Mutations in a minibinder designed against a bacterial NAD-binding protein

Target, a bacterial NAD-binding protein: MIVALNIAAMSEALTPATKAGVNPDLVYQAIRGGLAGSTVLDAKAPMVMDRNFKPGFRIDLHIKDLANALDTSHGVGAQLPLTAAVMEMMQALRADGLGTADHSALACYYEKLAKVEVTR

Starting minibinder, 92 residues: SDMREAERIIRETAERDPLAASAQRGFVLILQLNFGLSDERILELLQRARRVYERAAAGTDPSDEEAQLAATKEMILSQVESMEEVKREMQQ

Predicted complex (target, then binder):
Amino acid sequence: MIVALNIAAMSEALTPATKAGVNPDLVYQAIRGGLAGSTVLDAKAPMVMDRNFKPGFRIDLHIKDLANALDTSHGVGAQLPLTAAVMEMMQALRADGLGTADHSALACYYEKLAKVEVTR
Amino acid sequence: SDMREAERIIRETAERDPLAASAQRGFVLILQLNFGLSDERILELLQRARRVYERAAAGTDPSDEEAQLAATKEMILSQVESMEEVKREMQQ
Repeated sequence: MIVALNIAAMSEALTPATKAGVNPDLVYQAIRGGLAGSTVLDAKAPMVMDRNFKPGFRIDLHIKDLANALDTSHGVGAQLPLTAAVMEMMQALRADGLGTADHSALACYYEKLAKVEVTR
Repeated sequence: SDMREAERIIRETAERDPLAASAQRGFVLILQLNFGLSDERILELLQRARRVYERAAAGTDPSDEEAQLAATKEMILSQVESMEEVKREMQQ
């Protein structure tokens, strides 16, 4: 659950920056070294910028984890709207044939909307 | 709450400039998840970046894509500067 949100946050920071003409590596360097989430960022941001989506951890497996998290929260009457949104984005990518790609390919959802590739 | 206000700011931006709103969402999430900032501090930094966007976009036509991209670029550079500022504070 937290890993998916970290990848989504990364993707939402890097993709608009790239579209606006800011080098995504500049944004990545600014983010890295924070208190939390740095391990995920350092593992996944280079994969996206280097266009390497060989799994790691597959999107179709991550969808299962997110579905389980949503089922649990609904069982106790809690809502996880950000998790639900990320799961729907991953479902769209799986429908595009990226189910076996690393979950860092979540960035591709944002790239399609912005019509840009996040590269350094 | 401060996070409801942050969400309102992002929704308002999205009505005019979806790309800028996407950058704002990413910024807020990064400040929450990677930097662990309070909601109050996050809102403060979001508003600072929004003011940069507004100054850069002042007097431009909302349909002018080049002007919107330039304003978004200025806002994102302000967000980068804010993240570096937060990192320096954490190291003291």

The site was formed by target helices bearing Leu5, Ala9, Pro16, Ala17, Val27, Ala30 and Ile31, together with Val22 in a connecting loop and a glycine-rich loop from Arg32 to Gly37. Target Glu12 and Lys19 added charge to this largely nonpolar surface. The binder met it with helix 2 (contact residues from Leu19 to Phe35) and helix 4 (from Leu69 to Met90). All structures and outcomes described here were computed, and none rests on a binding measurement. Each design was made by mutating the running best, initially the starting minibinder.

The first mutation, Ser78 to Ala in helix 4, was predicted to be tolerated. Neither residue made a lasting contact with the target, so the lost hydroxyl probably had no role at the interface. Like every mutation that brought no gain, it was not carried forward.

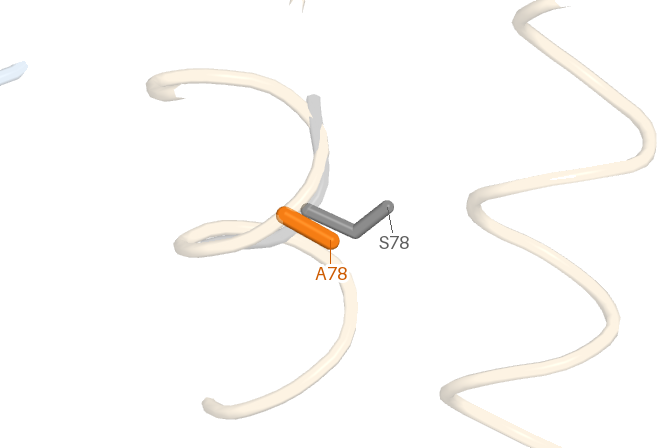
Ser78 to Ala, with the old side chain in gray and the new one in orange; target residues, blue in the close-ups, are here too distant to be drawn. Each close-up shows one of several predicted models, with close polar atoms joined by dashes; the text counts only contacts that most of the models share.

Leu69 to Ser, also in helix 4, was computed to be neutral. The leucine had rested against target Lys19, whereas the short, polar serine only grazed target Ala20. Binder Leu19 and Ser22 gained packing with target Ala20 and Pro16, respectively, which may have offset the loss.

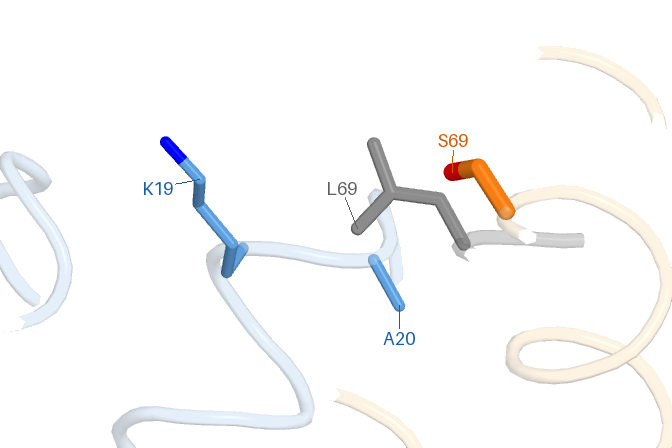
Leu69 to Ser, with target Lys19 and Ala20.

For Leu19 to Tyr in helix 2, the predicted effect was negligible. The larger aromatic side chain kept the contact with target Lys19 and exchanged target Pro16 for Ala114, while binder Asn34 lost its packing with target Ile31. Trading one nonpolar neighbor for another apparently offered no net benefit.

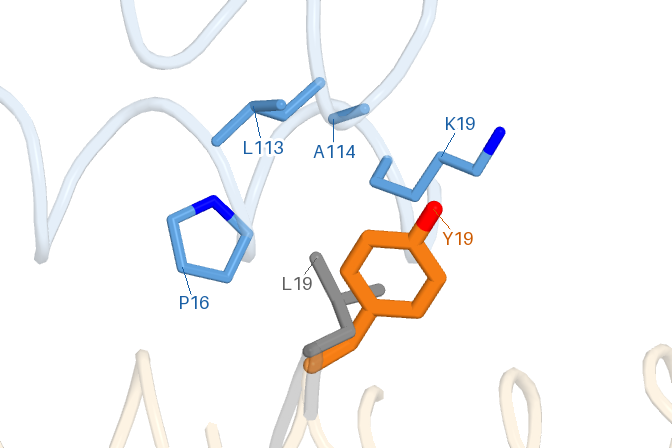
Leu19 to Tyr, with target Pro16, Lys19, Leu113 and Ala114.

Ile30 to Tyr in helix 2 and Lys87 to Ile in helix 4, made together, were predicted to be severely damaging. The binder could no longer be placed reliably on the target. Ile30 had sat against target Ala9 and Ile31, where tyrosine may have been too bulky. Lys87 had hydrogen-bonded to the backbone of target Gln29, Ala30 and Arg32. A lysine amine suits the exposed carbonyls at the end of a helix, and an isoleucine side chain has no donor to offer them. Either mutation, or both, could have been responsible.

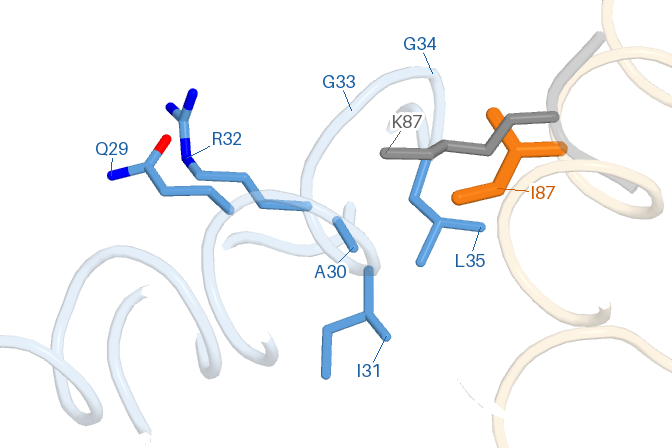
Lys87 to Ile, with the target segment from Gln29 to Leu35.

Changing Leu77 to Ile in helix 4 left predicted binding about the same. Packing against target Val22 dwindled to a marginal contact, and binder Val80 lost its packing with target Ala30. The exact branching of this hydrophobic side chain seemed to matter little.

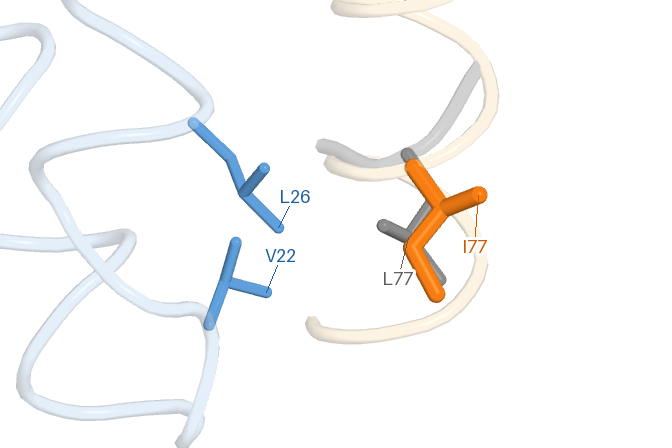
Leu77 to Ile, with target Val22 and Leu26.

Phe35 to Tyr in helix 2 was computed to be unfavorable. The phenylalanine had lain against target Ile31 and Gly34. Tyrosine retained the Gly34 contact and hydrogen-bonded to the backbone of target Ala30 and Ile31, but no longer packed against Ile31. Binder Asn34, Lys87 and Met90 also lost packing with target Ile31, Ala30 and Gly34, respectively. Accommodating the hydroxyl plausibly cost more in fit and desolvation than its hydrogen bonds returned.

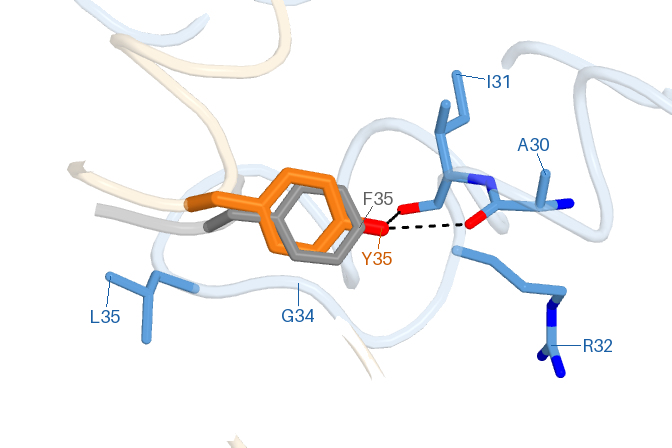
Phe35 to Tyr, with target Ala30, Ile31, Arg32, Gly34 and Leu35.

The next design combined Ser22 to Arg in helix 2 with Met83 to Phe in helix 4, and was predicted to boost binding. Serine had only brushed target Glu12 and Pro16, and arginine extended similarly faint contacts to target Leu113 and Ala114. Phenylalanine covered target Ala30 and Ile31 as methionine had, though with a broader, more rigid surface. Binder Asn34 exchanged its packing against target Ile31 for a hydrogen bond to that residue's backbone. This design alone could not assign the gain to either mutation, and both entered the running best.

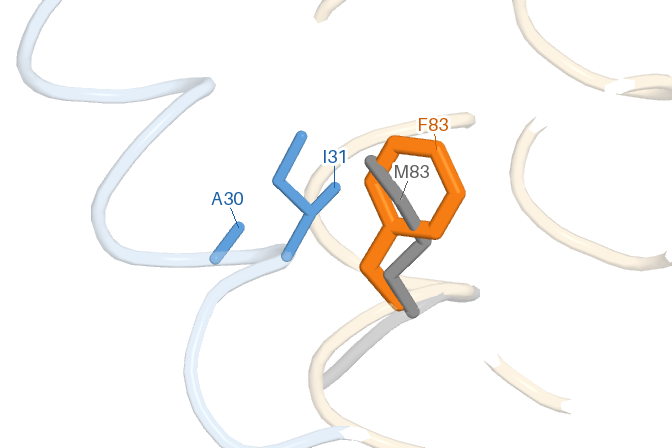
Met83 to Phe, with target Ala30 and Ile31.

On that background, Leu29 to Tyr in helix 2 was predicted to be tolerated. The ring preserved the contact with target Ala9 and also reached target Leu82. There was evidently room for a larger residue, but the added contact brought no clear advantage, and leucine was kept.

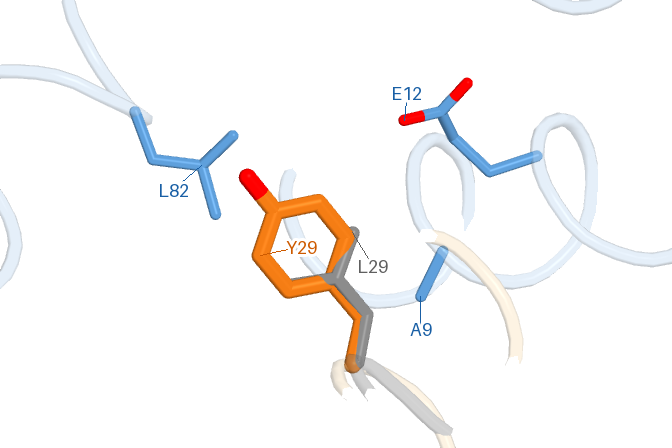
Leu29 to Tyr, with target Ala9, Glu12 and Leu82.

Lys73 to Ser in helix 4 had a strongly negative predicted effect. No dependable binding arrangement emerged for the variant. In the running best, the lysine had merely skimmed target Ala20, Gly21 and Val22, so its contacts did not explain so large a loss. Serine favors helices less than lysine does, and an effect on the binder's own structure was one possibility.

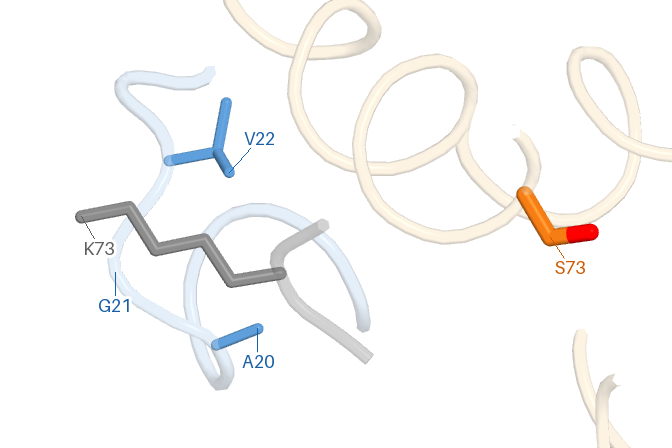
Lys73 to Ser, with the variant superimposed on the earlier design's pose beside target Ala20, Gly21 and Val22.

Ala23 to Leu and Leu33 to His, both in helix 2, were together predicted to diminish binding greatly. Position 23 stayed against target Pro16, but the more polar histidine gave up the packing of Leu33 with target Leu5 and scarcely reached target Ala36. Binder Leu19, Arg25 and Leu29 lost packing with target Lys19, Glu12 and Ala9, respectively. These losses suggested that helix 2 had shifted, whether through crowding at position 23, loss of a hydrophobic contact at position 33, or both.

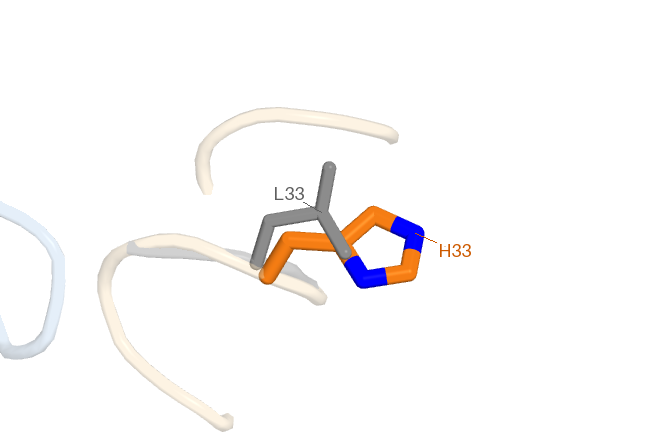
Leu33 to His, with the old binder superimposed on the new pose and no target residue near enough to be drawn.

Thr72 to Ser in helix 4 made little predicted difference. Removing the methyl group loosened the contact with target Ala20. Binder Asn34 also lost its hydrogen bond to target Ile31, and binder Lys87 its packing with target Ala30, so these interactions appeared dispensable here.

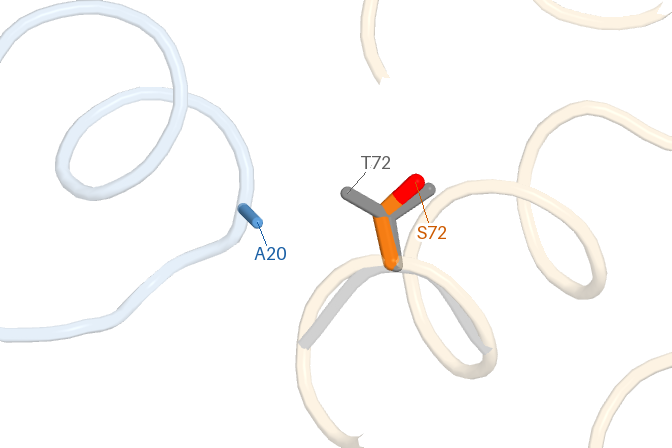
Thr72 to Ser, with target Ala20.

The mutation Ile30 to Met in helix 2 was computed to be neutral. Methionine took over the contacts with target Ala9 and Ile31, although binder Arg25 lost its packing with target Glu12. A flexible nonpolar chain of similar size could apparently fill the same space as isoleucine.

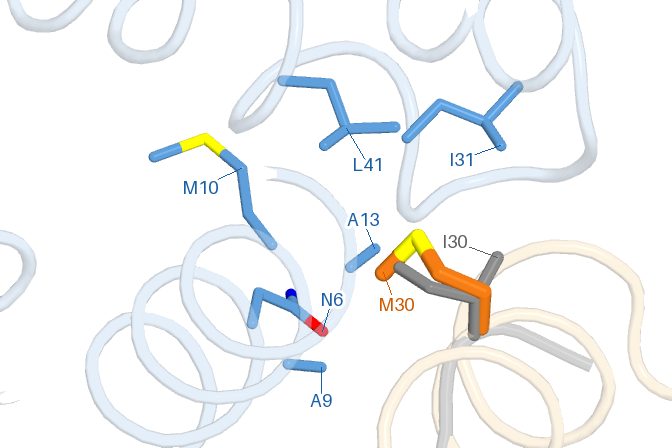
Ile30 to Met, with target Asn6, Ala9, Met10, Ala13, Ile31 and Leu41.

Arg22 to Met in helix 2 was predicted to be advantageous. Where arginine had made only glancing contacts, methionine settled against target Glu12, Thr15, Pro16, Tyr110 and Leu113. Despite the glutamate, this patch offers much nonpolar surface, which an uncharged side chain could probably occupy without the cost of stripping water from a guanidinium group. The design became the running best.

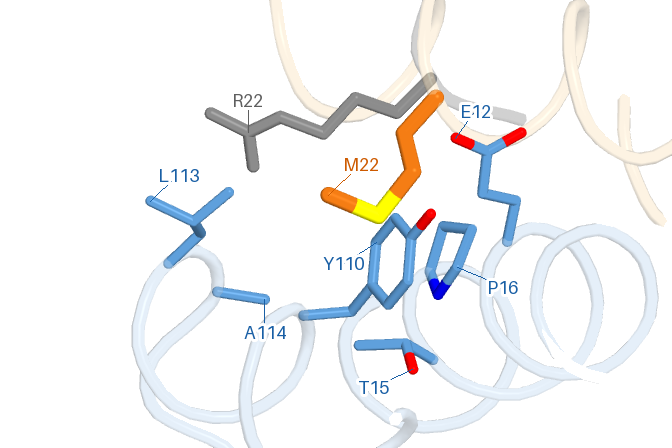
Arg22 to Met, with target Glu12, Thr15, Pro16, Tyr110, Leu113 and Ala114.

Pairing Ala23 to Glu with Phe35 to Arg in helix 2 was computed to be highly unfavorable. Glutamate still met target Pro16, but arginine lost the ring's contacts with target Ile31 and Gly34 and only just reached target Leu35. Binder Met22, Arg25 and Ile76 lost packing with target Thr15, Glu12 and Pro16, respectively. Both mutations put charge where nonpolar surfaces had met, a likely cause of the decline, although their contributions could not be separated.

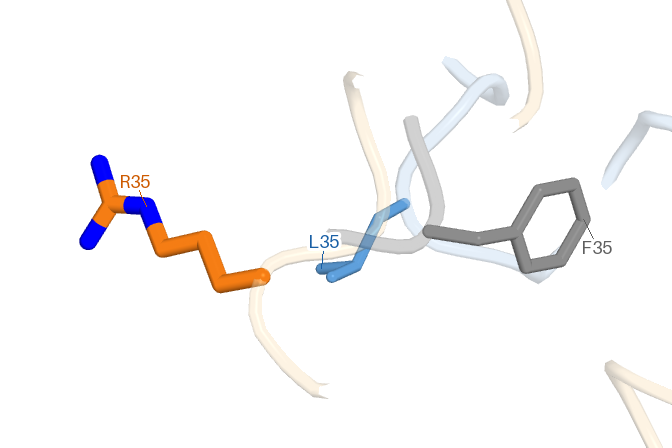
Phe35 to Arg, with the old binder superimposed on the new pose beside target Leu35.

For Met90 to Gln in helix 4, the predicted effect was positive. Methionine had leaned on target Gly34 and Leu35, while glutamine stayed against Leu35 and hydrogen-bonded to its backbone. Binder Asn34 gained packing with target Ile31 and a hydrogen bond to the backbone of target Gly37. Binder Leu29 reached target Leu82, and binder Thr72 lost its packing with target Ala20. An amide plausibly suited this loop because the glycines leave its backbone accessible. Gln90 was carried forward.

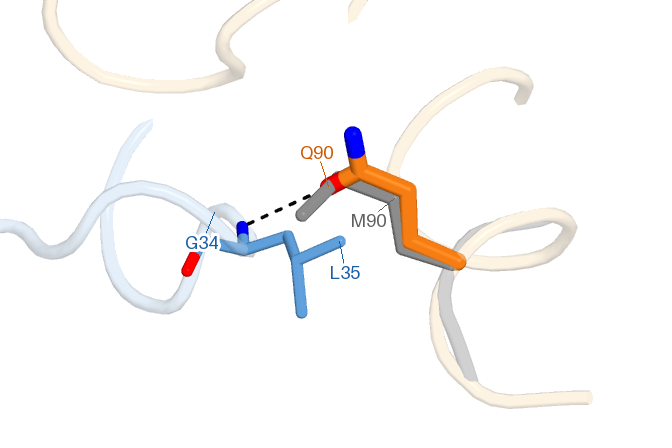
Met90 to Gln, with target Gly34 and Leu35.

Lys73 to Asn in helix 4 was predicted to be very damaging. In this running best the lysine lay against target Val22, and the variant could not be positioned with confidence. Asparagine and serine are both short, uncharged and less favorable in helices, so the length, charge or helix preference of lysine might have mattered. The contacts did not settle which.

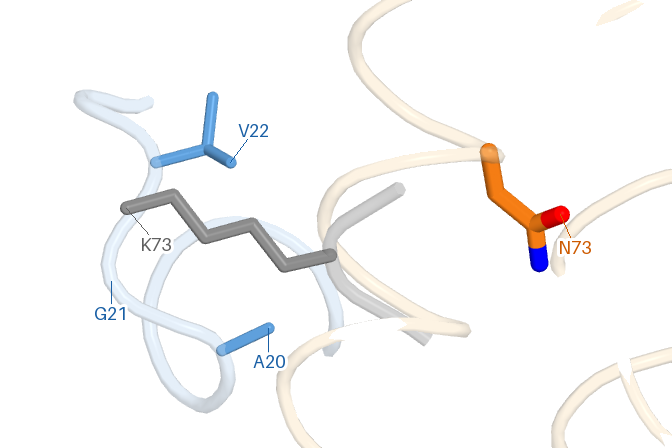
Lys73 to Asn, with the variant superimposed on the earlier design's pose beside target Ala20, Gly21 and Val22.

Leu77 to Glu in helix 4 was predicted to be tolerated. As with isoleucine, the contact with target Val22 became tenuous. The acceptance of a charged residue suggested a position on the rim of the interface, where a carboxylate could remain in water.

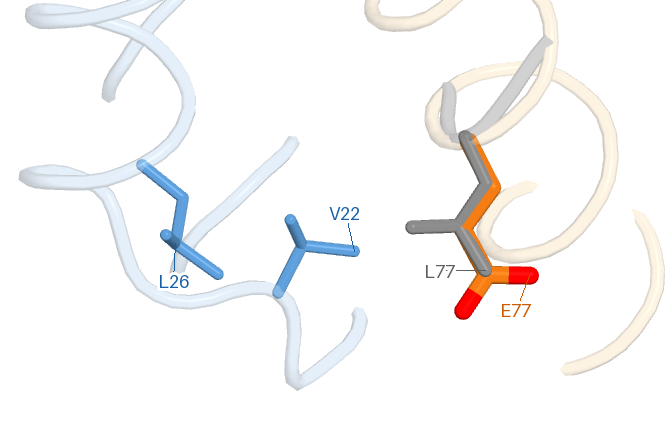
Leu77 to Glu, with target Val22 and Leu26.

Phe83 to Met, which restored the starting residue in helix 4, was predicted to diminish binding. Both side chains contacted target Ala30 and Ile31, and binder Lys87 even gained packing with Ala30, so the contact partners did not account for the decline. This single mutation showed that phenylalanine contributed in its own right on this background, perhaps because a rigid ring covered the patch more fully. Phe83 was retained.

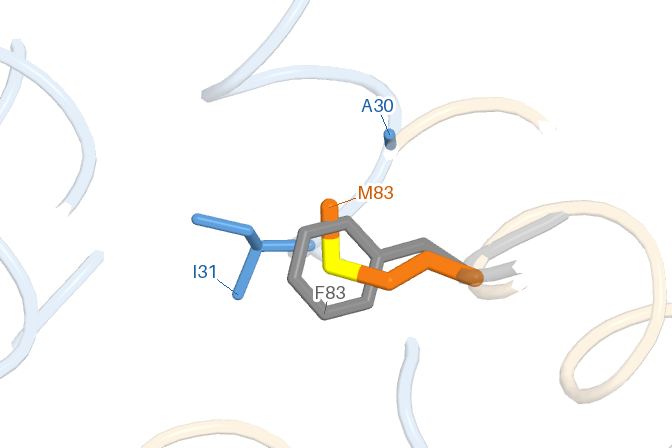
Phe83 to Met, with target Ala30 and Ile31.

The best design overall carried Ser22 to Met (by way of Arg), Met83 to Phe and Met90 to Gln. It was computed to be far more favorable than the start, and its interface was predicted with confidence.

Final minibinder: SDMREAERIIRETAERDPLAAMAQRGFVLILQLNFGLSDERILELLQRARRVYERAAAGTDPSDEEAQLAATKEMILSQVESFEEVKREQQQ

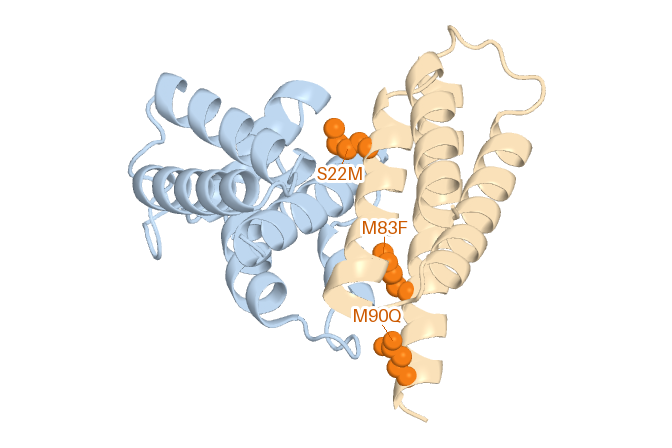
The whole final complex, with the target in pale blue, the binder in pale orange and the side chains that differ from the start as orange spheres.

Against this target, the predictions favored nonpolar packing over the helices and hydrogen bonds to the backbone in and beside the glycine-rich loop. The clearest preferences in the binder were for methionine at position 22, against target Pro16, Tyr110 and Leu113, phenylalanine at positions 35 and 83, around target Ile31, and glutamine at position 90, beside target Leu35. They also favored keeping Lys73, for reasons that remained uncertain. The modelled interface further rested on the backbone-directed hydrogen bonds of binder Asn34 and Lys87 and on nonpolar Ala23, Leu33, Ile76 and Val80, although none of these was mutated alone. Position 30 accepted either isoleucine or methionine, and positions 19, 29, 69, 72, 77 and 78 tolerated the replacements tried. The predictions disfavored a hydroxyl on the ring at position 35 and short polar residues at position 73. On the less certain evidence of paired mutations, they also argued against added bulk at positions 23 and 30, charge at 23 and 35, histidine at 33 and loss of the amine at 87.